Mutating a nanobody against a Brevibacillus 3D domain-containing protein

The target is a 3D domain-containing protein from Brevibacillus, possibly just one domain of it: MIVAFSVAVSVPLAETYEVTAYTAGPESTGKTPGHPAYGVTASGARVREGTTAACPPELPFGTRIHIAGVGERTCLDRGGRIKGRKLDVYIADRSEALRFGRKQALVSVKLP

The starting nanobody, numbered sequentially rather than by an antibody scheme, is: QVQLVETGGGLVQPGGSLRLSCAASGFTFSKKDAGWARQVPGKGLEWVSYILVTGVAPYQDSVKGRFTISRDNAKSTVYLQMNSLKPEDTAVYYCATDKEGSSRPYGPFSWGQGTQVTVSS

Modelled complex:
Amino acid sequence: MIVAFSVAVSVPLAETYEVTAYTAGPESTGKTPGHPAYGVTASGARVREGTTAACPPELPFGTRIHIAGVGERTCLDRGGRIKGRKLDVYIADRSEALRFGRKQALVSVKLP
Amino acid sequence: QVQLVETGGGLVQPGGSLRLSCAASGFTFSKKDAGWARQVPGKGLEWVSYILVTGVAPYQDSVKGRFTISRDNAKSTVYLQMNSLKPEDTAVYYCATDKEGSSRPYGPFSWGQGTQVTVSS
């Protein structure tokens, strides 16, 4: 009797990212509400607080991530500076985005 | 240095069509969002359409369904196909791209010189 186990089990890897925040407003994007791309992400979805992050290209749109000390986000956006181990979290309130600052955080990709 | 050069403006009758072109140089065009704004006589500058590097192309409501923005990264060019033109579309049309920015406040855009579109009987 032969019993075969073919289950590949891996723990999601957490890596350190530099994490910043951005708003939809001109202070982050140069755009005002009259701009047709105001609040429109690179994926075509509109920004949503608590959900939207700008992620590096190696994280496809729709990728769900957990950012330690921040929570879950979905990769729906891109940024010219968001490459490698960098993330930009959407925060609607300008004062809150400024207070978020720039920090290092462990980030893991959530498996489907 | 960044250059944006618009062409394709002119005089056209209502219901007609024009195609604007914006040739870009001095930066990596394929990595930049780009678009069109217009200066309507007696009004301020208003945005018309934008096209992201991903191909997503939002439009101002008043032109949706009549105008189509596109890009050709091999030619470093953004286009605006304008159909069903109306007298209220009469304006100077400016090409724009996002400035490379790493600081706040963010400097908003690099601009072309503009091309006149006149829609009149």

Nothing here is measured; every structure and every effect on binding is a prediction.

S103N: predicted binding holds about steady against the starting design, our first baseline. This CDR3 serine has no lasting contact with the target, while the longer asparagine reaches target R81 and rests against it. That touch apparently adds little, and the mutation is not kept.

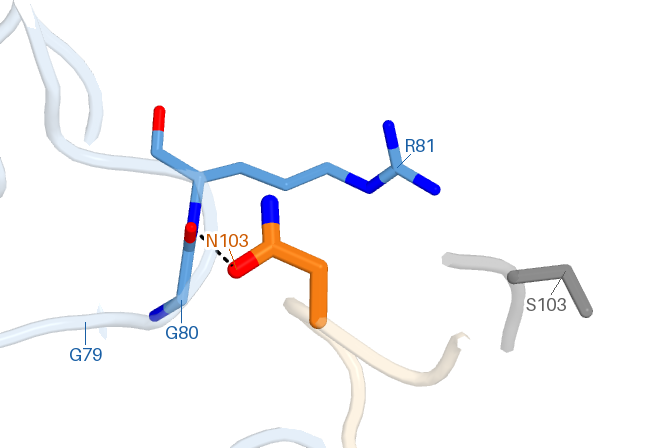
S103N near target G79, G80 and R81, with the old side chain in gray, the new one in orange and target residues in blue. Dashes in these pictures mark polar contacts in a single prediction; some don't hold up in repeat predictions, and the text doesn't count them.

With Y50F in place, the binder is predicted to underperform the baseline. The CDR2 tyrosine lies against target K31, H35 and A37, and once its hydroxyl is gone the complex cannot be modelled reliably. The hydroxyl may suit these partly polar surroundings, but no specific hydrogen bond accounts for the loss.

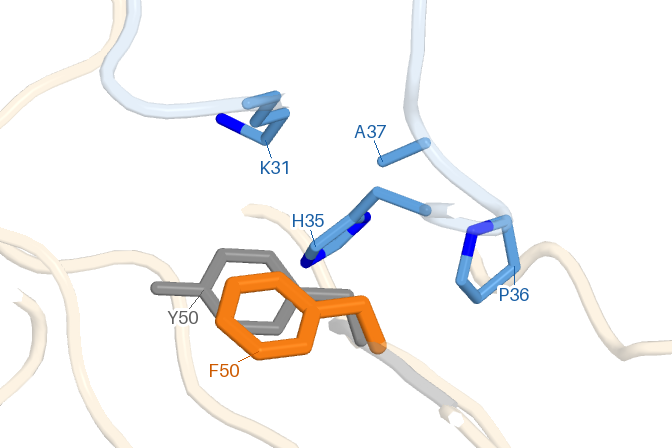
Y50F beside target K31, H35, P36 and A37.

Following P58Y/Y106F/F109S, the target is expected to be bound less well than by the baseline. All three positions provide packing: P58 against target P36 and A37, Y106 against target T29, and F109 against target G30 and H35. The mutant has no dependable pose. Trading a broad ring for serine could cost surface contact, but the three effects cannot be separated.

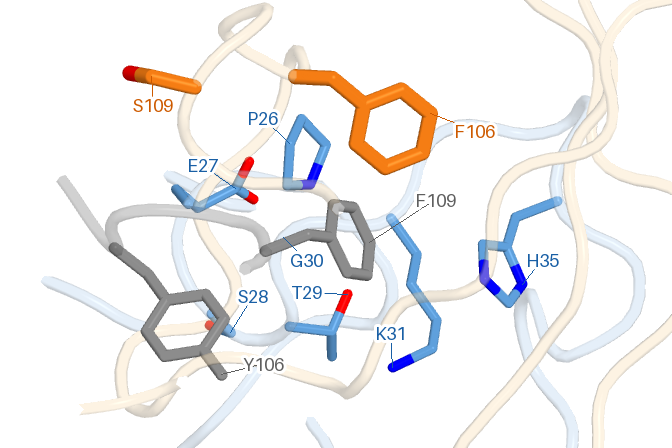
Y106F and F109S, laid onto the baseline pose, along target P26 to K31 and H35.

My guess from the prediction is that L52D/Y106W/P108M/F109L weakens binding relative to the baseline. L52 only grazes target A37, T41 and A42, and P108 grazes target G30, but the other two mutations replace rings that sit on the target. No convincing pose emerges. A charge beside small neutral residues and a reshaped CDR3 are both plausible liabilities.

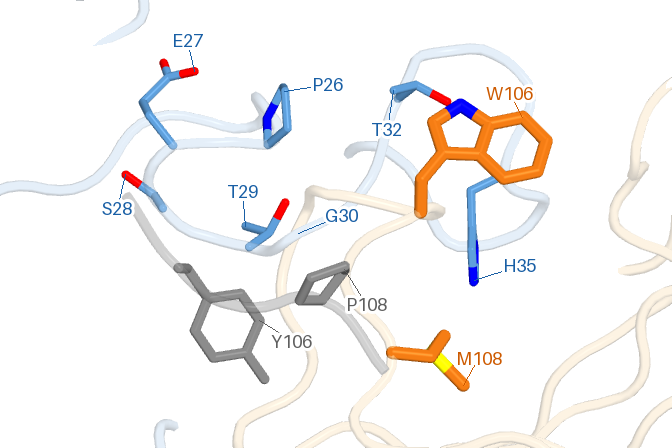
Y106W and P108M, laid onto the baseline pose, near target P26 to G30, T32 and H35.

Y50F/P58M/F109L is worth a look, because it is predicted to impair binding compared with the baseline. All three residues normally lean on the target stretch from G30 to A37, and again the placement becomes uncertain. Since Y50F does that alone, we learn little about methionine at 58 or leucine at 109.

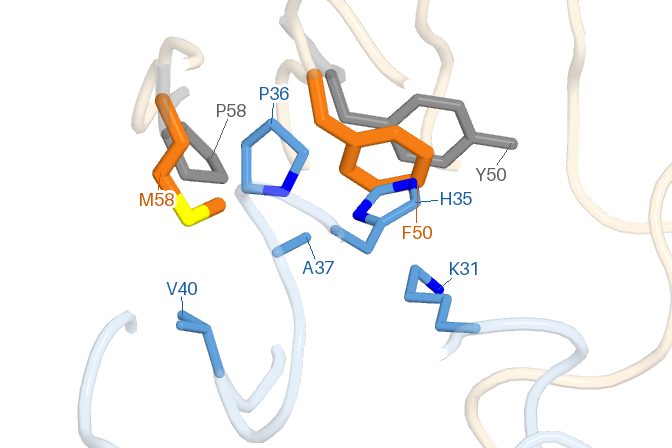
Y50F and P58M near target K31, H35, P36, A37 and V40.

S102G/S103N/P105Q: predicted binding improves over the baseline. The contacts hardly explain it, since G102 brushes target R81 as the serine did, N103 brushes it too, and Q105 finds no regular partner. Adding a glycine and removing a proline both free the backbone, so CDR3 may settle more comfortably. S103N alone was neutral, which points to the other two or to the combination. This becomes the baseline.

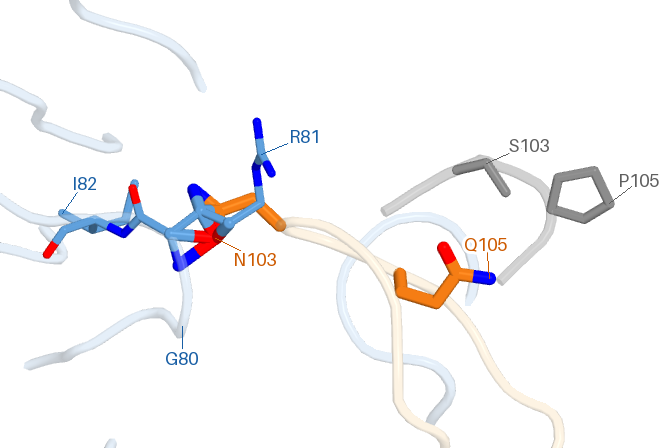
P105Q and S103N near target G80, R81 and I82.

With D98Q in place, the binder is predicted to outbind the baseline. D98 formed a salt bridge with target K31 in the starting design, but by now it makes only a glancing contact. Glutamine hydrogen-bonds to K31 and to the backbone of target T29. Its extra reach, and an amide that both donates and accepts, probably serve better than a poorly engaged charge. D98Q is carried forward.

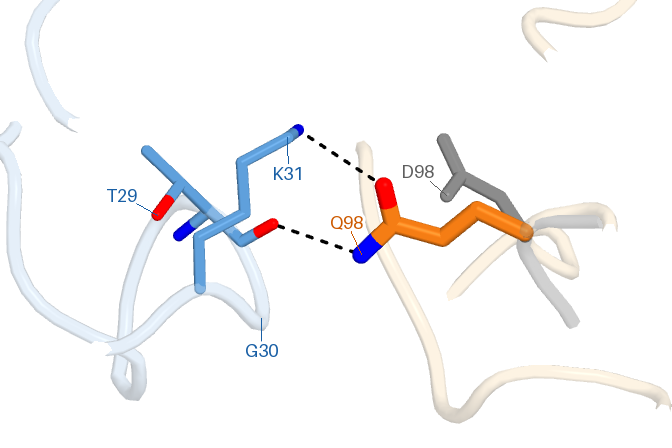
D98Q beside target T29, G30 and K31.

Following Q98E/G102S/Q105P/Y106F, the target is expected to be bound far less well than by the baseline. E98 keeps neither of the glutamine's hydrogen bonds, and S102 loses a backbone hydrogen bond that G102 now makes to target R81. P105 is out of contact, and F106 merely skims target S28 to G30 where the tyrosine rested on T29. Glutamate cannot donate to a backbone carbonyl, and the restored proline may stiffen the loop, though no single cause is isolated.

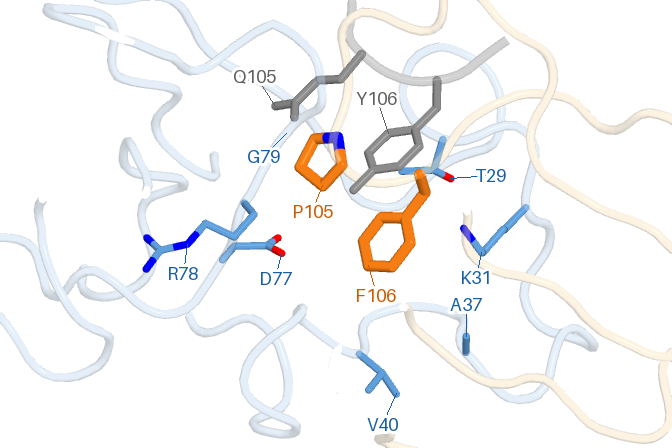
Y106F and Q105P amid target T29, K31, A37, V40 and D77 to G79.

My guess from the prediction is that K32R/V56L/P58L/Q98N greatly strengthens binding over the baseline. Locally, the changes are modest. Position 32 stays away from the target, L56 covers target G44 as the valine did, and L58 extends the packing on target P36 and A37 to V40, a good match for an aliphatic side chain. N98 actually gives up the glutamine's hydrogen bonds.

The larger event is a shift in the pose. Binder T54 lets go of target A42, while binder E100 comes to lie on target R81, binder G101 pairs its backbone with target G80, and binder N103 hydrogen-bonds to target K31. I would attribute the gain to this reseating of CDR3, without being able to say which mutation drives it. All four enter the baseline.

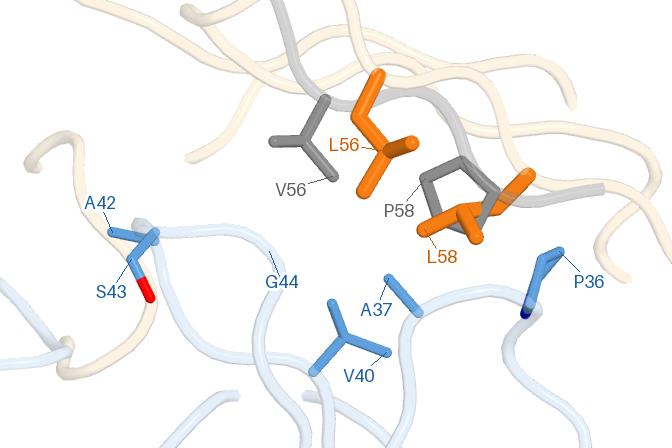
P58L and V56L against target P36, A37, V40 and A42 to G44.

Y59W/G102Y/N103Y/R104T is worth a look, because it is predicted to impair binding severely against the baseline. In the reseated loop, N103 hydrogen-bonds to target K31 and D77, while R104 lies along target Y22, S28 and G79 and forms a salt bridge with target D88. Both pair their backbones with target R78.

The mutant shifts and loses that network. Y102 lands on target T29 and T41, Y103 moves to target R81, I82 and D88, and T104 has just a backbone bond to target S28. Binder E100 and G101 also lose their holds, while position 59 still only grazes target P36. The new aromatic packing seems a poor exchange for well-matched polar bonds.

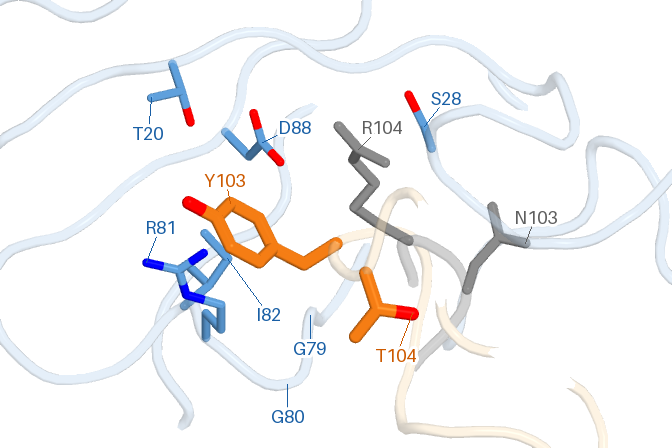
N103Y and R104T near target T20, S28, G79 to I82 and D88.

L58F/N103S/Q105P/F109P: predicted binding deteriorates sharply versus the baseline. F58 covers the same patch as leucine, and S103 still bonds to target D77 and R78, adding the backbone of V40 but losing K31. Q105 had hydrogen-bonded to the backbones of target S28 and T29; proline, with neither a backbone NH nor a polar side chain, only brushes T29. P109 abandons the packing on target G30 and K31. Binder R104 gains a backbone bond to target G80, but the E100 and G101 contacts vanish, so the damage looks spread across the loop.

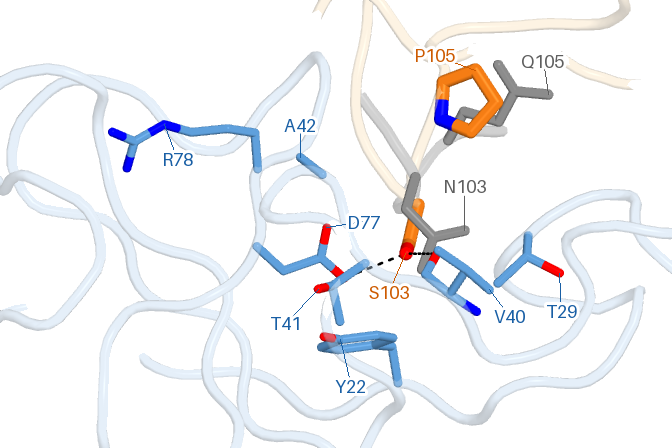
N103S and Q105P among target Y22, T29, V40 to A42, D77 and R78.

With L56F in place, the binder is predicted to fall far short of the baseline. The ring still sits on target G44, and binder L52 even gains packing on target A42. The losses are over in CDR3, where E100 parts from target R81 and G101 from target G80. Perhaps the larger side chain nudges the binder enough to undo them, although the local contacts show no problem.

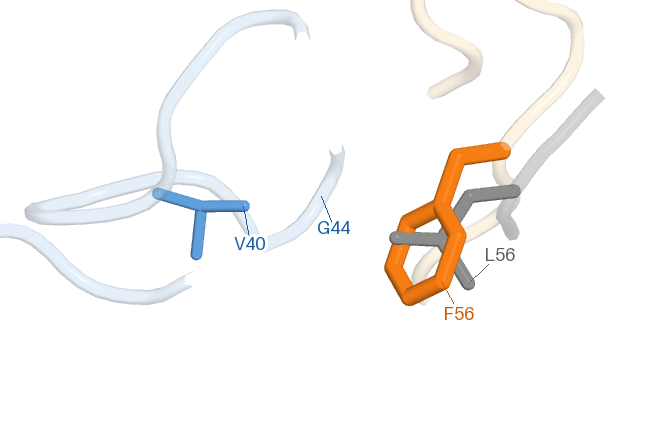
L56F beside target V40 and G44.

Following L56R/Q105D/F109R, the target is expected to be bound much more weakly than by the baseline. R56 keeps its contact with target G44 and adds a hydrogen bond to that backbone. However, D105 loses the bonds to target S28 and T29, and R109 only skims target T29 to K31. Aspartate is shorter than glutamine and has no side-chain donor, and arginine brings a like charge toward target K31, so I suspect these two outweigh the new bond.

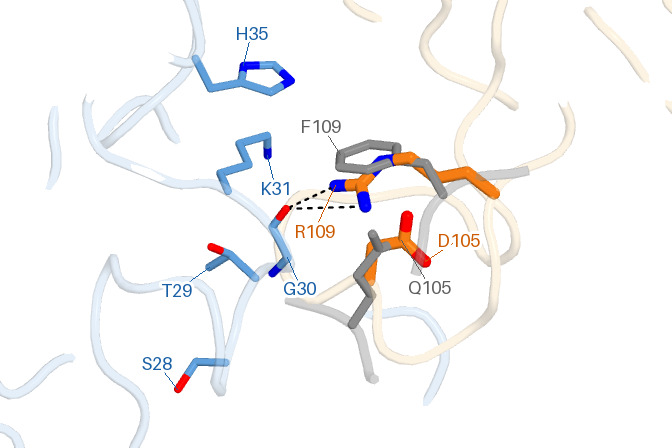
F109R and Q105D along target S28 to K31 and H35.

My guess from the prediction is that N103D greatly weakens binding relative to the baseline. The shape scarcely changes, yet the residue loses its hold on target K31, T41, D77 and R78, and the binder's E100 and G101 contacts go too. Asparagine can accept a hydrogen bond from the lysine while donating one to the aspartate. A carboxylate cannot do both, and target D77 probably repels it.

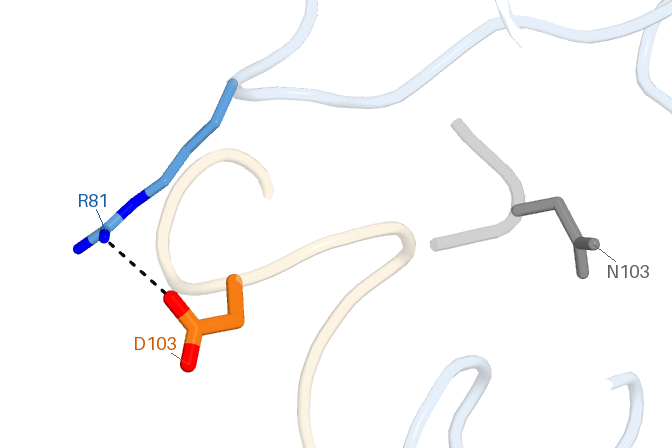
N103D shown with target R81.

Y50W/Y59F/G101A/R104Y is worth a look, because it is predicted to impair binding heavily compared with the baseline. W50 trades contact with target K31 for P36, F59 remains marginal, and A101 loses the backbone bond to target G80. Y104 packs widely, including against target Y22, R78 and G79, but offers target D88 only a neutral hydrogen bond in place of the salt bridge. Binder E100, N103 and Q105 each lose a contact as well. Filling the space at 104 apparently does not rescue a loop whose polar pairing has slipped.

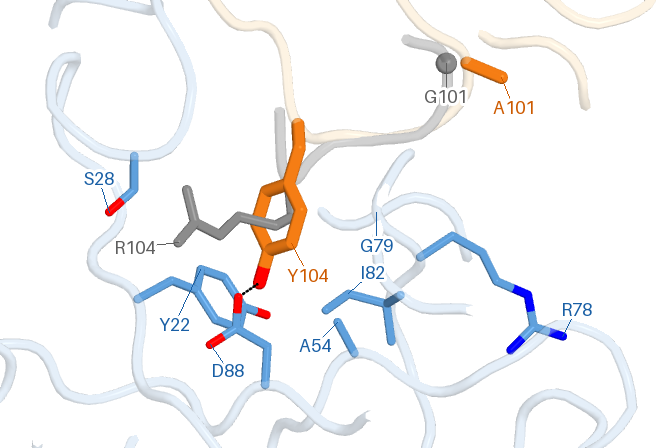
R104Y and G101A among target Y22, S28, A54, R78, G79, I82 and D88.

E100W/G101Y/N103K/Q105N: predicted binding falls far below the baseline. These mutations replace the salt-bridge partner of target R81, the glycine paired with target G80, the asparagine between target K31 and D77, and the glutamine on target S28 and T29. No trustworthy pose remains, presumably because so much of the CDR3 network is disturbed at once.

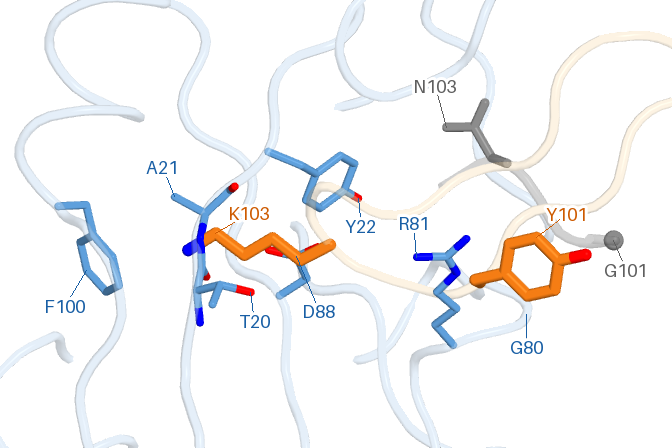
N103K and G101Y, laid onto the baseline pose, near target T20 to Y22, G80, R81 and D88.

With N103R in place, the binder is predicted to underperform the baseline by a wide margin. Arginine might seem a natural partner for target D77, but it leaves that site and only grazes target S28 and R81. The pose shifts, and binder E100 and G101 disengage. It is probably too long, and unwelcome beside target K31. Taken with N103D, this suggests that the site needs a compact, neutral amide.

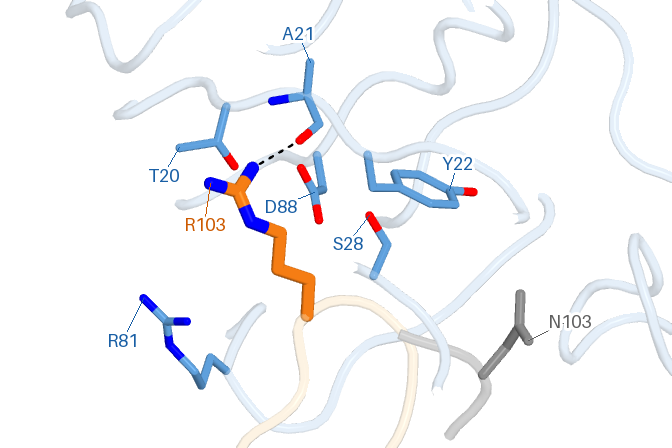
N103R near target T20 to Y22, S28, R81 and D88.

Following Y50F/L56Y/Q105K/F109Y, the target is expected to be bound far more poorly than by the baseline. The original residues touch target S28 to K31, H35, A37 and G44, and the mutant cannot be placed with any assurance. Y50F and a ring at 56 have each been unfavorable alone, so the effects of Q105K and F109Y remain unknown.

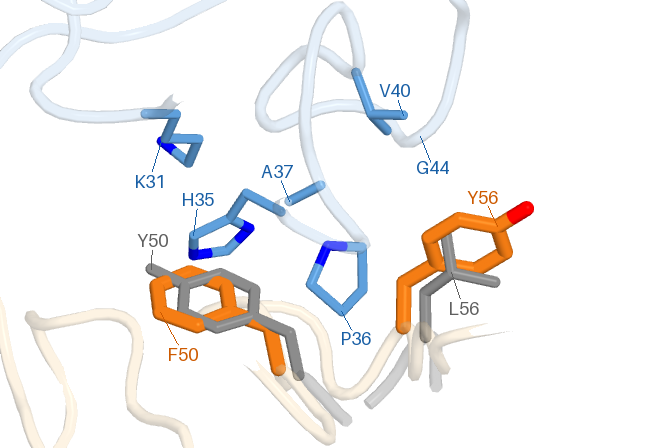
Y50F and L56Y near target K31, H35 to A37, V40 and G44.

The best design overall is the baseline established by K32R/V56L/P58L/Q98N. It differs from the start by K32R/V56L/P58L/D98N/S102G/S103N/P105Q, has a confidently modelled interface, and is predicted to bind far better.

Its sequence is: QVQLVETGGGLVQPGGSLRLSCAASGFTFSKRDAGWARQVPGKGLEWVSYILVTGLALYQDSVKGRFTISRDNAKSTVYLQMNSLKPEDTAVYYCATNKEGGNRQYGPFSWGQGTQVTVSS

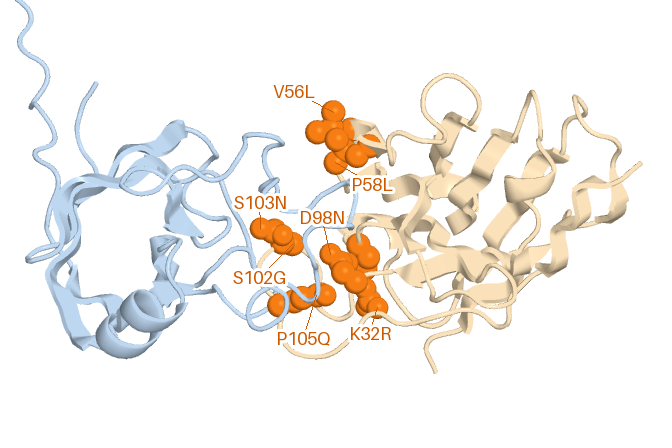
The final complex, with the target in pale blue, the binder in pale orange and the side chains that differ from the start as orange spheres.

The predictions favor a binder whose CDR3 lays a precise polar network across the target's loops. Position 103 has the clearest requirement, an asparagine bridging target K31 and D77. Around it, the favored residues are glutamate at 100 for target R81, glycine at 101 against target G80, arginine at 104 for target D88 and Y22, and glutamine at 105 for the backbone of target S28 and T29. Glycine at 102 may help the loop adopt this shape. These neighboring preferences are less certain, because they were tested only in combinations.

Packing supports that network. The favored arrangement has binder W47 and Y50 on the target loop around H35, leucines at 56 and 58 on target G44 and the P36, A37 and V40 patch, Y106 on target R81, and F109 on target G30 and K31. The predictions argue against either charge at 103, phenylalanine at 50 or 56 and, more tentatively, proline at 105 or loss of the ring at 109. They also discourage adding a local contact at the expense of the hold on target G80 and R81, which is lost in many of the weakest mutants.